The target is enoyl-CoA hydratase from Alphaproteobacteria: MSTVTTDCLLYTRHSTEGVAEITFNRPTCMNALNLDMAAAFAEAATAAANDPKVRVLVLTGRGTSFMSGGDIHAFHKLLSAPAAERRDHIARLIDFTHQAVTALRRMEKPVIAGIHGTAAGPGIGITLACDLVVASDRAVFQMAYGPLGTTPEAGATHALPRLVGSRRAAELALLDRRLTALEALELGIVNRICPAPMLAEETRCVARKLACGAANASGRTKRLLYLSLEHNFQQQLAAERETFLSAIDSGEFAEGITAFVERRKPFFGQC

The starting binder is a nanobody, numbered sequentially along its chain: QVQLVESGGGLVQPGRSLRLSCAASGYDVRDRRSAWYRQAPGKQRELVASILASGSTKYADSVKGRFTISRDNGKNTVYLQMNSLKPEDTAVYYCNVGFLGYWGQGTQVTVSS

This is the structural model for those sequences.
Amino acid sequence: MSTVTTDCLLYTRHSTEGVAEITFNRPTCMNALNLDMAAAFAEAATAAANDPKVRVLVLTGRGTSFMSGGDIHAFHKLLSAPAAERRDHIARLIDFTHQAVTALRRMEKPVIAGIHGTAAGPGIGITLACDLVVASDRAVFQMAYGPLGTTPEAGATHALPRLVGSRRAAELALLDRRLTALEALELGIVNRICPAPMLAEETRCVARKLACGAANASGRTKRLLYLSLEHNFQQQLAAERETFLSAIDSGEFAEGITAFVERRKPFFGQC
Amino acid sequence: QVQLVESGGGLVQPGRSLRLSCAASGYDVRDRRSAWYRQAPGKQRELVASILASGSTKYADSVKGRFTISRDNGKNTVYLQMNSLKPEDTAVYYCNVGFLGYWGQGTQVTVSS
Repeated sequence: MSTVTTDCLLYTRHSTEGVAEITFNRPTCMNALNLDMAAAFAEAATAAANDPKVRVLVLTGRGTSFMSGGDIHAFHKLLSAPAAERRDHIARLIDFTHQAVTALRRMEKPVIAGIHGTAAGPGIGITLACDLVVASDRAVFQMAYGPLGTTPEAGATHALPRLVGSRRAAELALLDRRLTALEALELGIVNRICPAPMLAEETRCVARKLACGAANASGRTKRLLYLSLEHNFQQQLAAERETFLSAIDSGEFAEGITAFVERRKPFFGQC
Repeated sequence: QVQLVESGGGLVQPGRSLRLSCAASGYDVRDRRSAWYRQAPGKQRELVASILASGSTKYADSVKGRFTISRDNGKNTVYLQMNSLKPEDTAVYYCNVGFLGYWGQGTQVTVSS
């Protein structure tokens, strides 16, 4: 296990398990997203995407909340800065955040979020960019942009209507509806909820299960699922055909088929 | 491909100054954390100074007030201005850029009379 840290973010690799973890580390302000955290997050997500030893990425937060919003104190300070400086700072923050969620969405590896406390503003947007979400039964989700006179970020306006439908997305974004963990589960934002003390173990359990799987097959499956949002039926069948045929010459296919015939669990190089 | 070239080291007398440079290619120093580390013989590598994407800086207690980290975004270069040098500053100085860290090969600073 190795951990790289700054003041605002931890990146931990559990190399024997094939799991990497990004942990937001501004617990004294509920992990409010600032420029330095966004820059570190983009770099860590990109590193996880490109590291062949990483099969699964987990996102968590230190302290009492996952991420309760953007750093409003930093924005307040920027109101006194020249307009060009304010614009440059916020544009860079947006660009780093978009680089990070692009890396999460496009990496051919599962990304799991373990959500406790509040996920608001960029916190909900980052959650929506993950493939699987485990939440504490006390977790709360909120867009939280309207009262600040601004609009959503972190890819939320793309992901939310695709997860919950356009009508529910409008309610959450325009009326700023606050969701409990159970409501988020019912809407399909969250895959599982668990008691708060069990969140770390439940999240790790899901991550280990995925890391033990066929990593290339899992990543290609993720890509196919997201392509379906843009493809017509014939385009998707063509993508399925090409993806399946590219897998049949792999060691994963040979191991999976052989393990099935021999009535044993397959070994894909982890666990 | 990220490449880091440190320069500016050398032999100097106590009380004098040096300016170290770390020229980066394949990496934008404005967008990421940059730092200087040093390693004296028989010691562990230690953080000397860092500058974050925001421009926020930090310094080791042993160099506060004497050393200044800066960057020139136009030249894609990170600097360490070292004033009032002491024999205990003798070390190999390494440039480190990025959260997960690319390292230069190091430049020797020797402070002796």

All structures and binding effects described here are computed rather than measured.

## Design 1: position 53

The first design has valine in place of Ala53, a CDR2 residue whose backbone hydrogen-bonds to the target's Asp36 and Arg92. Predicted affinity is much higher, and this becomes the template for further replacements. Valine keeps the Asp36 bond, gives up the one to Arg92, and nestles against target Leu35, Ala39 and Phe96. Its extra methyl groups probably cover a nonpolar patch that alanine leaves exposed.

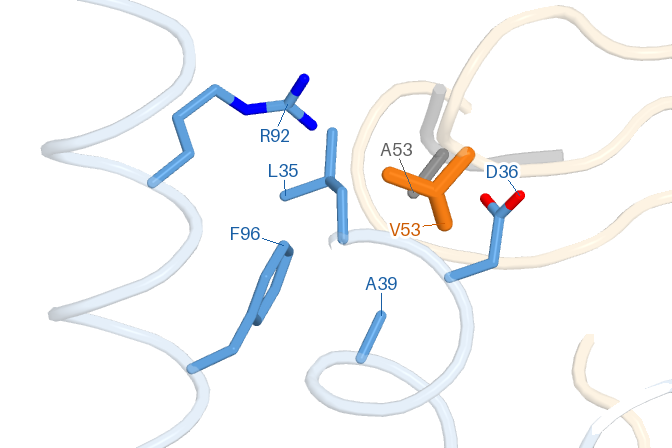
Valine in place of Ala53 near target Leu35, Asp36, Ala39, Arg92 and Phe96, with the old side chain gray, the new one orange and the target's residues blue. Throughout, dashed lines are the polar contacts of just the one model drawn; the text follows the consensus of the predictions, so the two can differ.

## Design 2: position 54

Threonine goes in place of Ser54, which hydrogen-bonds to target Asp36 through both backbone and side chain. The design has lower predicted affinity and is set aside. The bonds survive, and threonine adds contact with Leu35 and Asp36, so the contacts do not explain the loss.

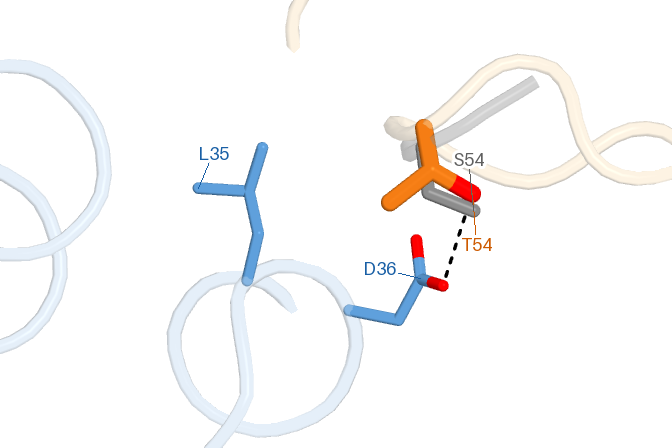
Threonine in place of Ser54, beside target Leu35 and Asp36.

## Design 3: positions 32, 53 and 100

This design has isoleucine in place of Arg32, alanine in place of Val53 and tyrosine in place of Leu100. Arg32, in CDR1, grazes target Glu43, and Val53 covers the nonpolar patch. Leu100, in CDR3, lies against target Val4, Tyr11 and Ala44, its backbone bonded to Glu43.

Predicted affinity is much lower, with no reliably modelled complex, and the template stands. Undoing the valine's gain probably contributes, though the other replacements may too.

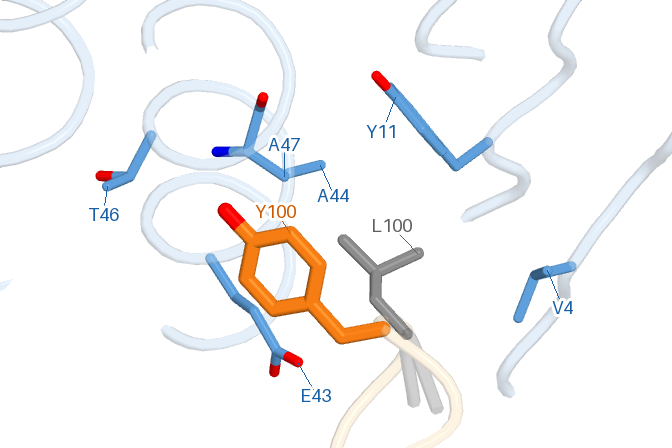
Tyrosine in place of Leu100, laid onto the template's pose near target Val4, Tyr11, Glu43, Ala44 and Ala47.

## Design 4: positions 31, 99 and 100

Tryptophan goes in place of both Asp31 and Phe99, and asparagine in place of Leu100. Asp31 forms a salt bridge with target Arg92 and touches Phe96. Phe99, next to Leu100, spreads across target Val4, Thr5, Thr6, Leu9, Tyr11, Glu43 and Ala44.

The design is dropped, with much lower predicted affinity and an uncertain binding position. Bulky rings may not fit, or a polar amide may suit Leu100's nonpolar surroundings poorly.

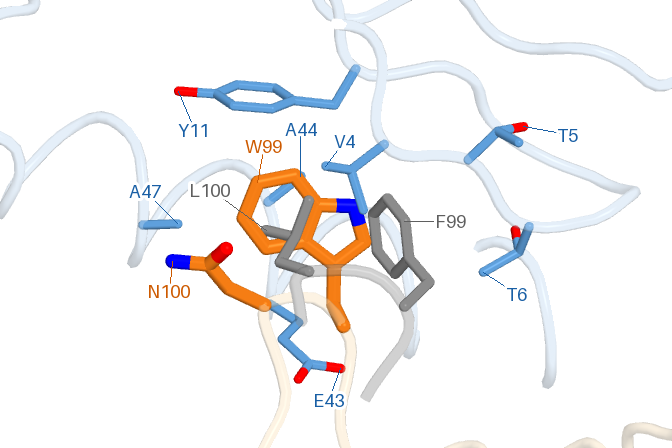
Tryptophan in place of Phe99 and asparagine in place of Leu100, with target Val4, Thr6, Tyr11, Glu43 and Ala44.

## Design 5: positions 31 and 53

Isoleucine stands in place of both Asp31 and Val53, which share contact with target Phe96. Predicted affinity is much lower, no dependable pose emerges, and neither is kept. Isoleucine cannot reproduce Asp31's polar link to Arg92 and may be too large at 53, but these effects cannot be separated.

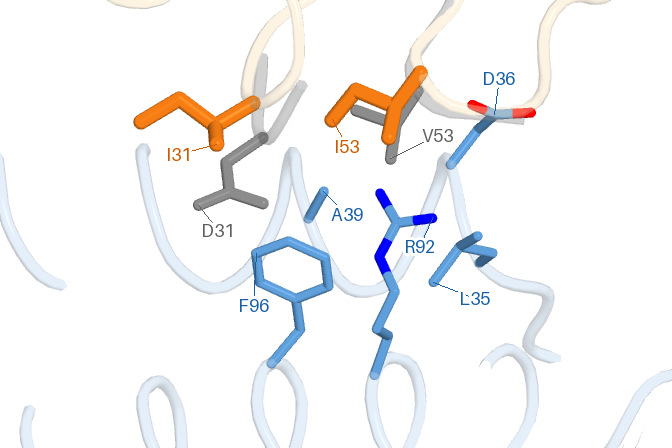
Isoleucine in place of Val53 and Asp31, near target Leu35, Asp36, Ala39, Arg92 and Phe96.

## Design 6: positions 30, 33 and 58

The replacements are leucine in place of Arg30, alanine in place of Arg33 and threonine in place of Lys58. Arg30 lies along target Arg92 despite their like charges and bonds to it through the backbone. Arg33 brushes target Thr6, and Lys58 forms a salt bridge with Asp7.

With much lower predicted affinity and no trustworthy pose, the design is discarded. Removing so much positive charge, including Asp7's partner, is a possible cause.

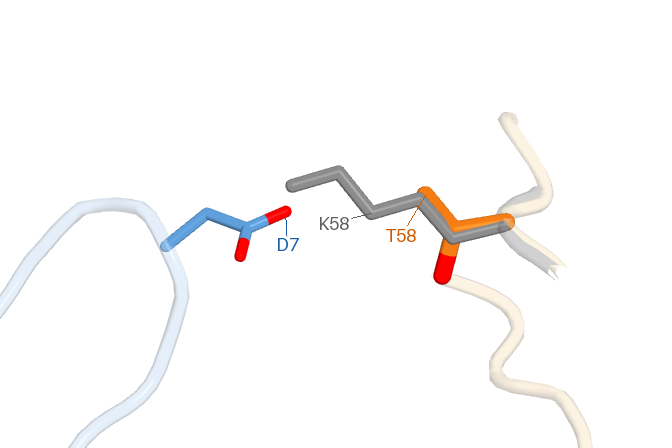
Threonine in place of Lys58, laid onto the template's pose beside target Asp7.

## Design 7: positions 31 and 32

Asparagine goes in place of Asp31, the salt-bridge partner of target Arg92, and histidine in place of Arg32, which hardly reaches Glu43. Predicted affinity is higher, and both enter the template. Asn31 hydrogen-bonds to Arg92 and still touches Phe96, while His32 hydrogen-bonds to Glu43. Well-placed hydrogen bonds seem able to substitute for charge here, though either replacement could account for the gain.

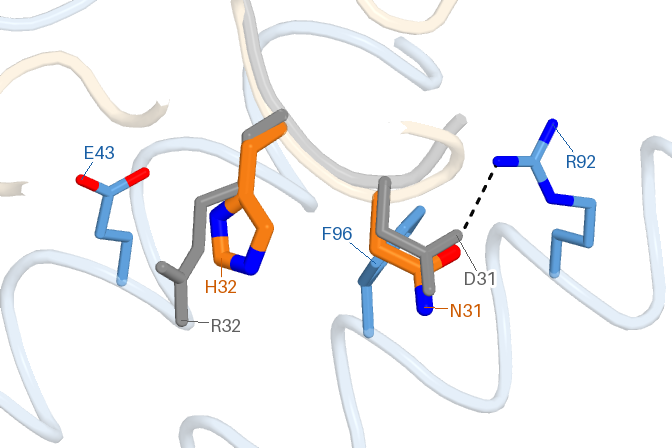
Asparagine in place of Asp31 and histidine in place of Arg32, with target Glu43, Arg92 and Phe96.

## Design 8: positions 30 and 54

This design puts isoleucine in place of Arg30, which now also forms a salt bridge with target Asp88, and glycine in place of Ser54, the partner of Asp36. Predicted affinity is much lower, so the template is retained. The backbone bonds at both positions persist, but the Asp88 bridge, the side-chain bond to Asp36 and Asn31's bond to Arg92 disappear. New contacts from binder Tyr27 and His32 to Glu43 apparently cannot compensate.

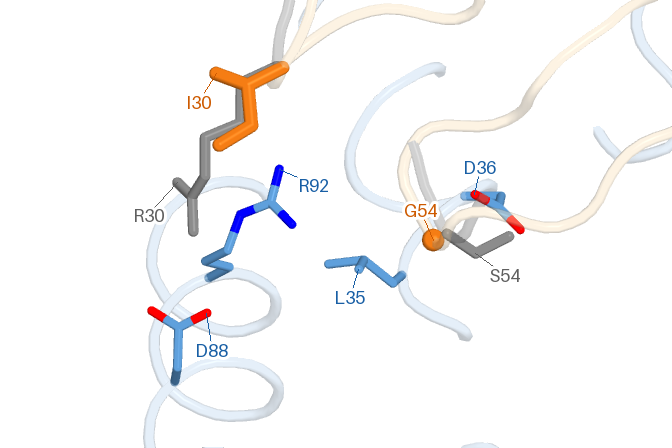
Isoleucine in place of Arg30 and glycine in place of Ser54, near target Leu35, Asp36, Asp88 and Arg92.

## Design 9: position 56

Arginine goes in place of Ser56, a CDR2 residue without steady target contact. Predicted affinity is essentially unchanged, and serine stays. Arginine does form a salt bridge with target Asp7, but an exposed ion pair may only repay the cost of displacing water and restraining a long side chain.

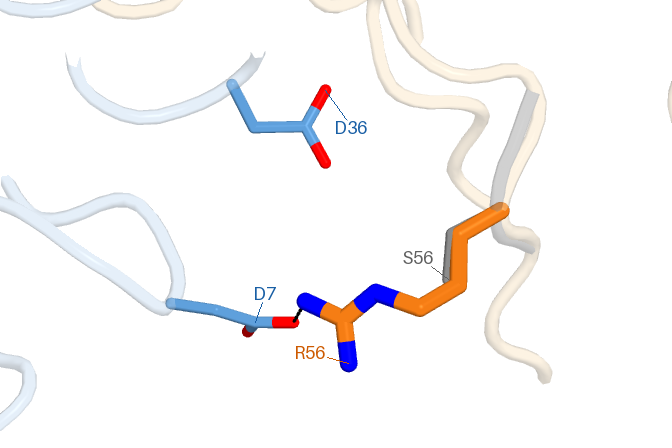
Arginine in place of Ser56, with target Asp7 and Asp36.

## Design 10: position 53

Serine stands in place of Val53, which contacts target Leu35, Ala39 and Phe96. This single replacement gives much lower predicted affinity, leaves the pose unresolved and is not kept. A small, polar side chain presumably covers the patch poorly, reinforcing the lesson of the first design.

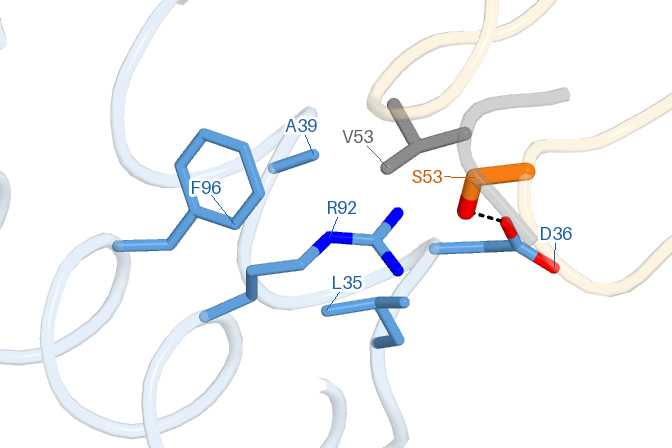
Serine in place of Val53, near target Leu35, Asp36, Ala39, Arg92 and Phe96.

## Design 11: position 99

Here serine goes in place of Phe99, whose ring rests against target Val4, Thr6, Leu9, Ala40 and Glu43. Predicted affinity is lower, and phenylalanine remains. Only the backbone bond to Glu43 survives, suggesting that the ring contributes by burying this broad surface.

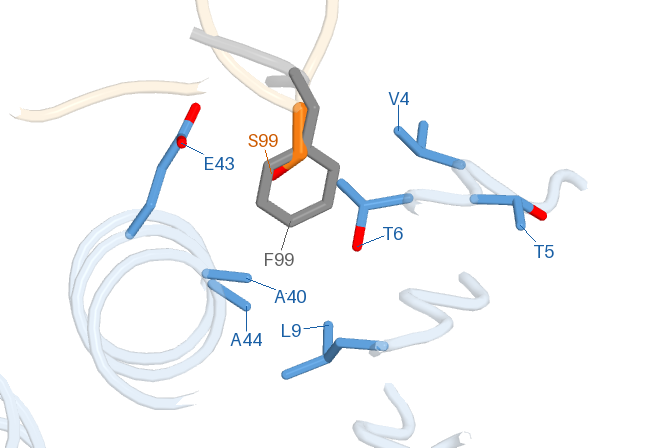
Serine in place of Phe99, with target Val4, Thr6, Leu9, Ala40 and Glu43.

## Design 12: positions 30 and 100

Lysine goes in place of Arg30, which contacts target Asp88 and Arg92, and alanine in place of Leu100, which contacts Val4, Tyr11, Glu43, Ala44 and Ala47. The pair has lower predicted affinity and is not adopted. Lys30 keeps only the backbone bond to Arg92, and Ala100 has no steady contact. Lost nonpolar burial at 100 is a plausible cause, although lysine's share is unknown.

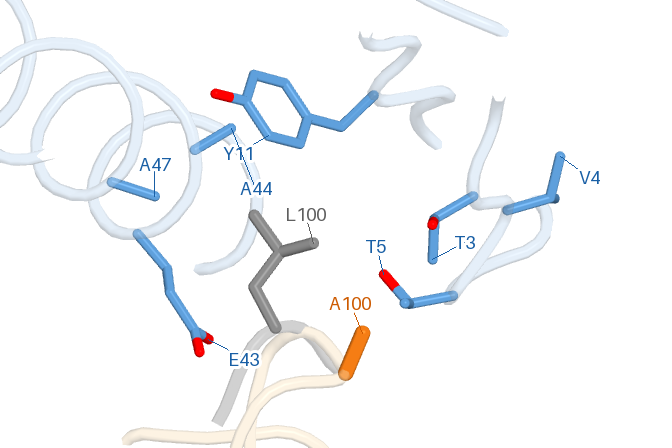
Alanine in place of Leu100, near target Val4, Tyr11, Glu43, Ala44 and Ala47.

## Design 13: positions 27, 52 and 101

This design has serine in place of Tyr27, phenylalanine in place of Leu52 and leucine in place of Gly101. Tyr27 and Gly101 only skim target Glu43, while Leu52 rests against Asp36.

Predicted affinity is higher, making this the new template. Ser27 has no steady contact, Phe52 reaches target Thr6 as well as Asp36, and Leu101 lies against Glu43. The larger side chains probably extend the buried surface, but no replacement can be credited individually.

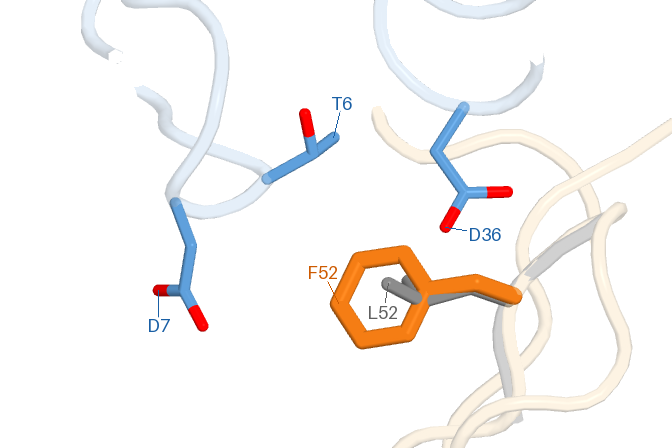
Phenylalanine in place of Leu52, with target Thr6, Asp7 and Asp36.

## Design 14: positions 32, 58 and 99

Alanine goes in place of His32, valine in place of Lys58 and methionine in place of Phe99. His32 now only grazes target Glu43, Lys58 pairs with Asp7, and Phe99 covers the surface around Val4, Leu9 and Tyr11.

Predicted affinity is much lower, and the template holds. Ala32 remains marginal, Val58 loses the salt bridge, and Met99 keeps most of the ring's contacts but misses Tyr11. Binder Leu100 also loses its Val4 contact and Glu43 bond, so CDR2 and CDR3 may both be loosened.

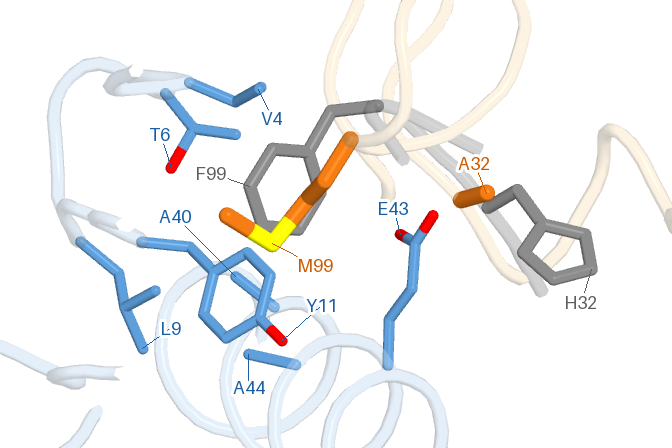
Methionine in place of Phe99 and alanine in place of His32, near target Val4, Leu9, Tyr11, Ala40 and Glu43.

## Design 15: positions 33, 53 and 56

The design carries histidine in place of Arg33, leucine in place of Val53 and glutamine in place of Ser56. Arg33 brushes target Thr5 and Thr6, Val53 occupies its patch, and Ser56 now hydrogen-bonds to Asp36.

Much lower predicted affinity rules out the combination. His33 contacts Thr6 and Leu53 keeps valine's partners, but Gln56 loses Asp36, and binder Leu100 loses its bond to Glu43. The larger residue at 53 may shift the binder, though the lost bond at 56 could also matter.

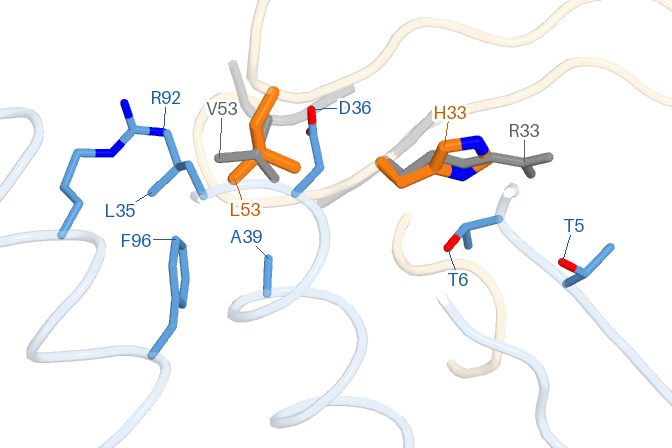
Leucine in place of Val53 and histidine in place of Arg33, with target Thr6, Leu35, Asp36, Ala39 and Phe96.

## Design 16: position 54

Leucine goes in place of Ser54, whose hydroxyl bonds to target Asp36. Predicted affinity is much lower, and serine is retained. Leucine touches Leu35 and Asp36 but keeps only the backbone bond. Binder Val53 loses Ala39 and Phe96, and Leu100 loses its Glu43 bond. Taken with the threonine and glycine designs, this suggests a site that needs a hydroxyl and tolerates little extra bulk.

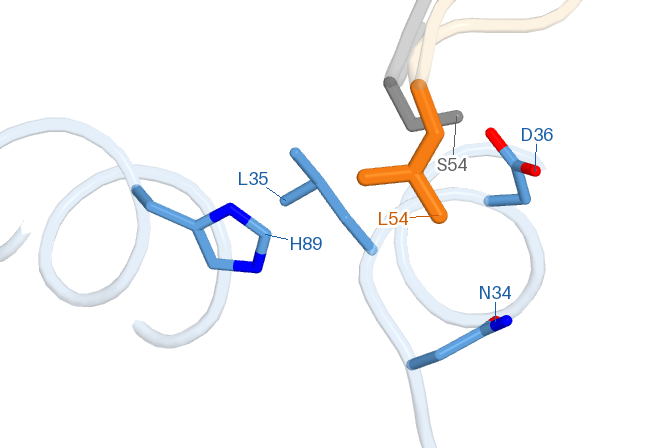
Leucine in place of Ser54, near target Asn34, Leu35, Asp36 and His89.

## Design 17: position 30

Glutamine stands in place of Arg30, which bridges to target Asp88 and lies along Arg92. Predicted affinity is about the same, and arginine stays. Only the backbone bond to Arg92 remains. Relief from like-charge repulsion may offset the lost salt bridge, so the earlier losses involving position 30 are unlikely to stem from its charge alone.

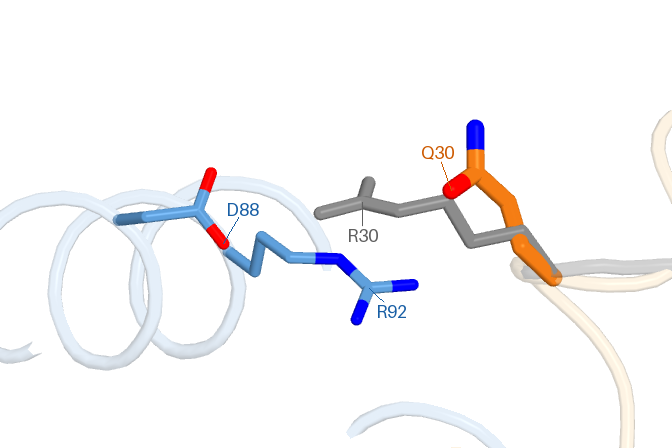
Glutamine in place of Arg30, with target Asp88 and Arg92.

## What the predictions favor

The best overall is design 13, with a confidently modelled interface and much higher predicted affinity than the starting nanobody. It carries Ser27, Asn31, His32, Phe52, Val53 and Leu101: QVQLVESGGGLVQPGRSLRLSCAASGSDVRNHRSAWYRQAPGKQRELVASIFVSGSTKYADSVKGRFTISRDNGKNTVYLQMNSLKPEDTAVYYCNVGFLLYWGQGTQVTVSS

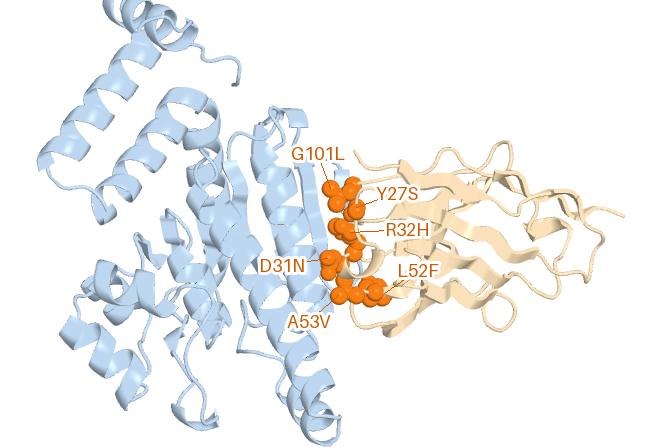
The whole final complex, with the target pale blue, the binder pale orange and side chains that differ from the start as orange spheres.

The predictions favor a compact nonpolar side chain at binder position 53, where valine meets target Leu35, Ala39 and Phe96, and serine at 54 to bond with Asp36. In CDR3, they favor phenylalanine at 99 and probably leucine at 100, covering the surface around target Val4, Leu9, Tyr11 and Ala44 while their backbones bond to Glu43.

Support is less direct for binder Asn31 bonding to Arg92, His32 near Glu43, Lys58 pairing with Asp7, and the added bulk of Phe52 and Leu101, since these were only varied in combinations. Making a salt bridge at 56 or removing one at 30 has little predicted effect.

The replacements to avoid are small or polar residues at 53, serine at 99 and anything that crowds position 54. Residues larger than valine at 53 are also suspect, although they were never tried alone.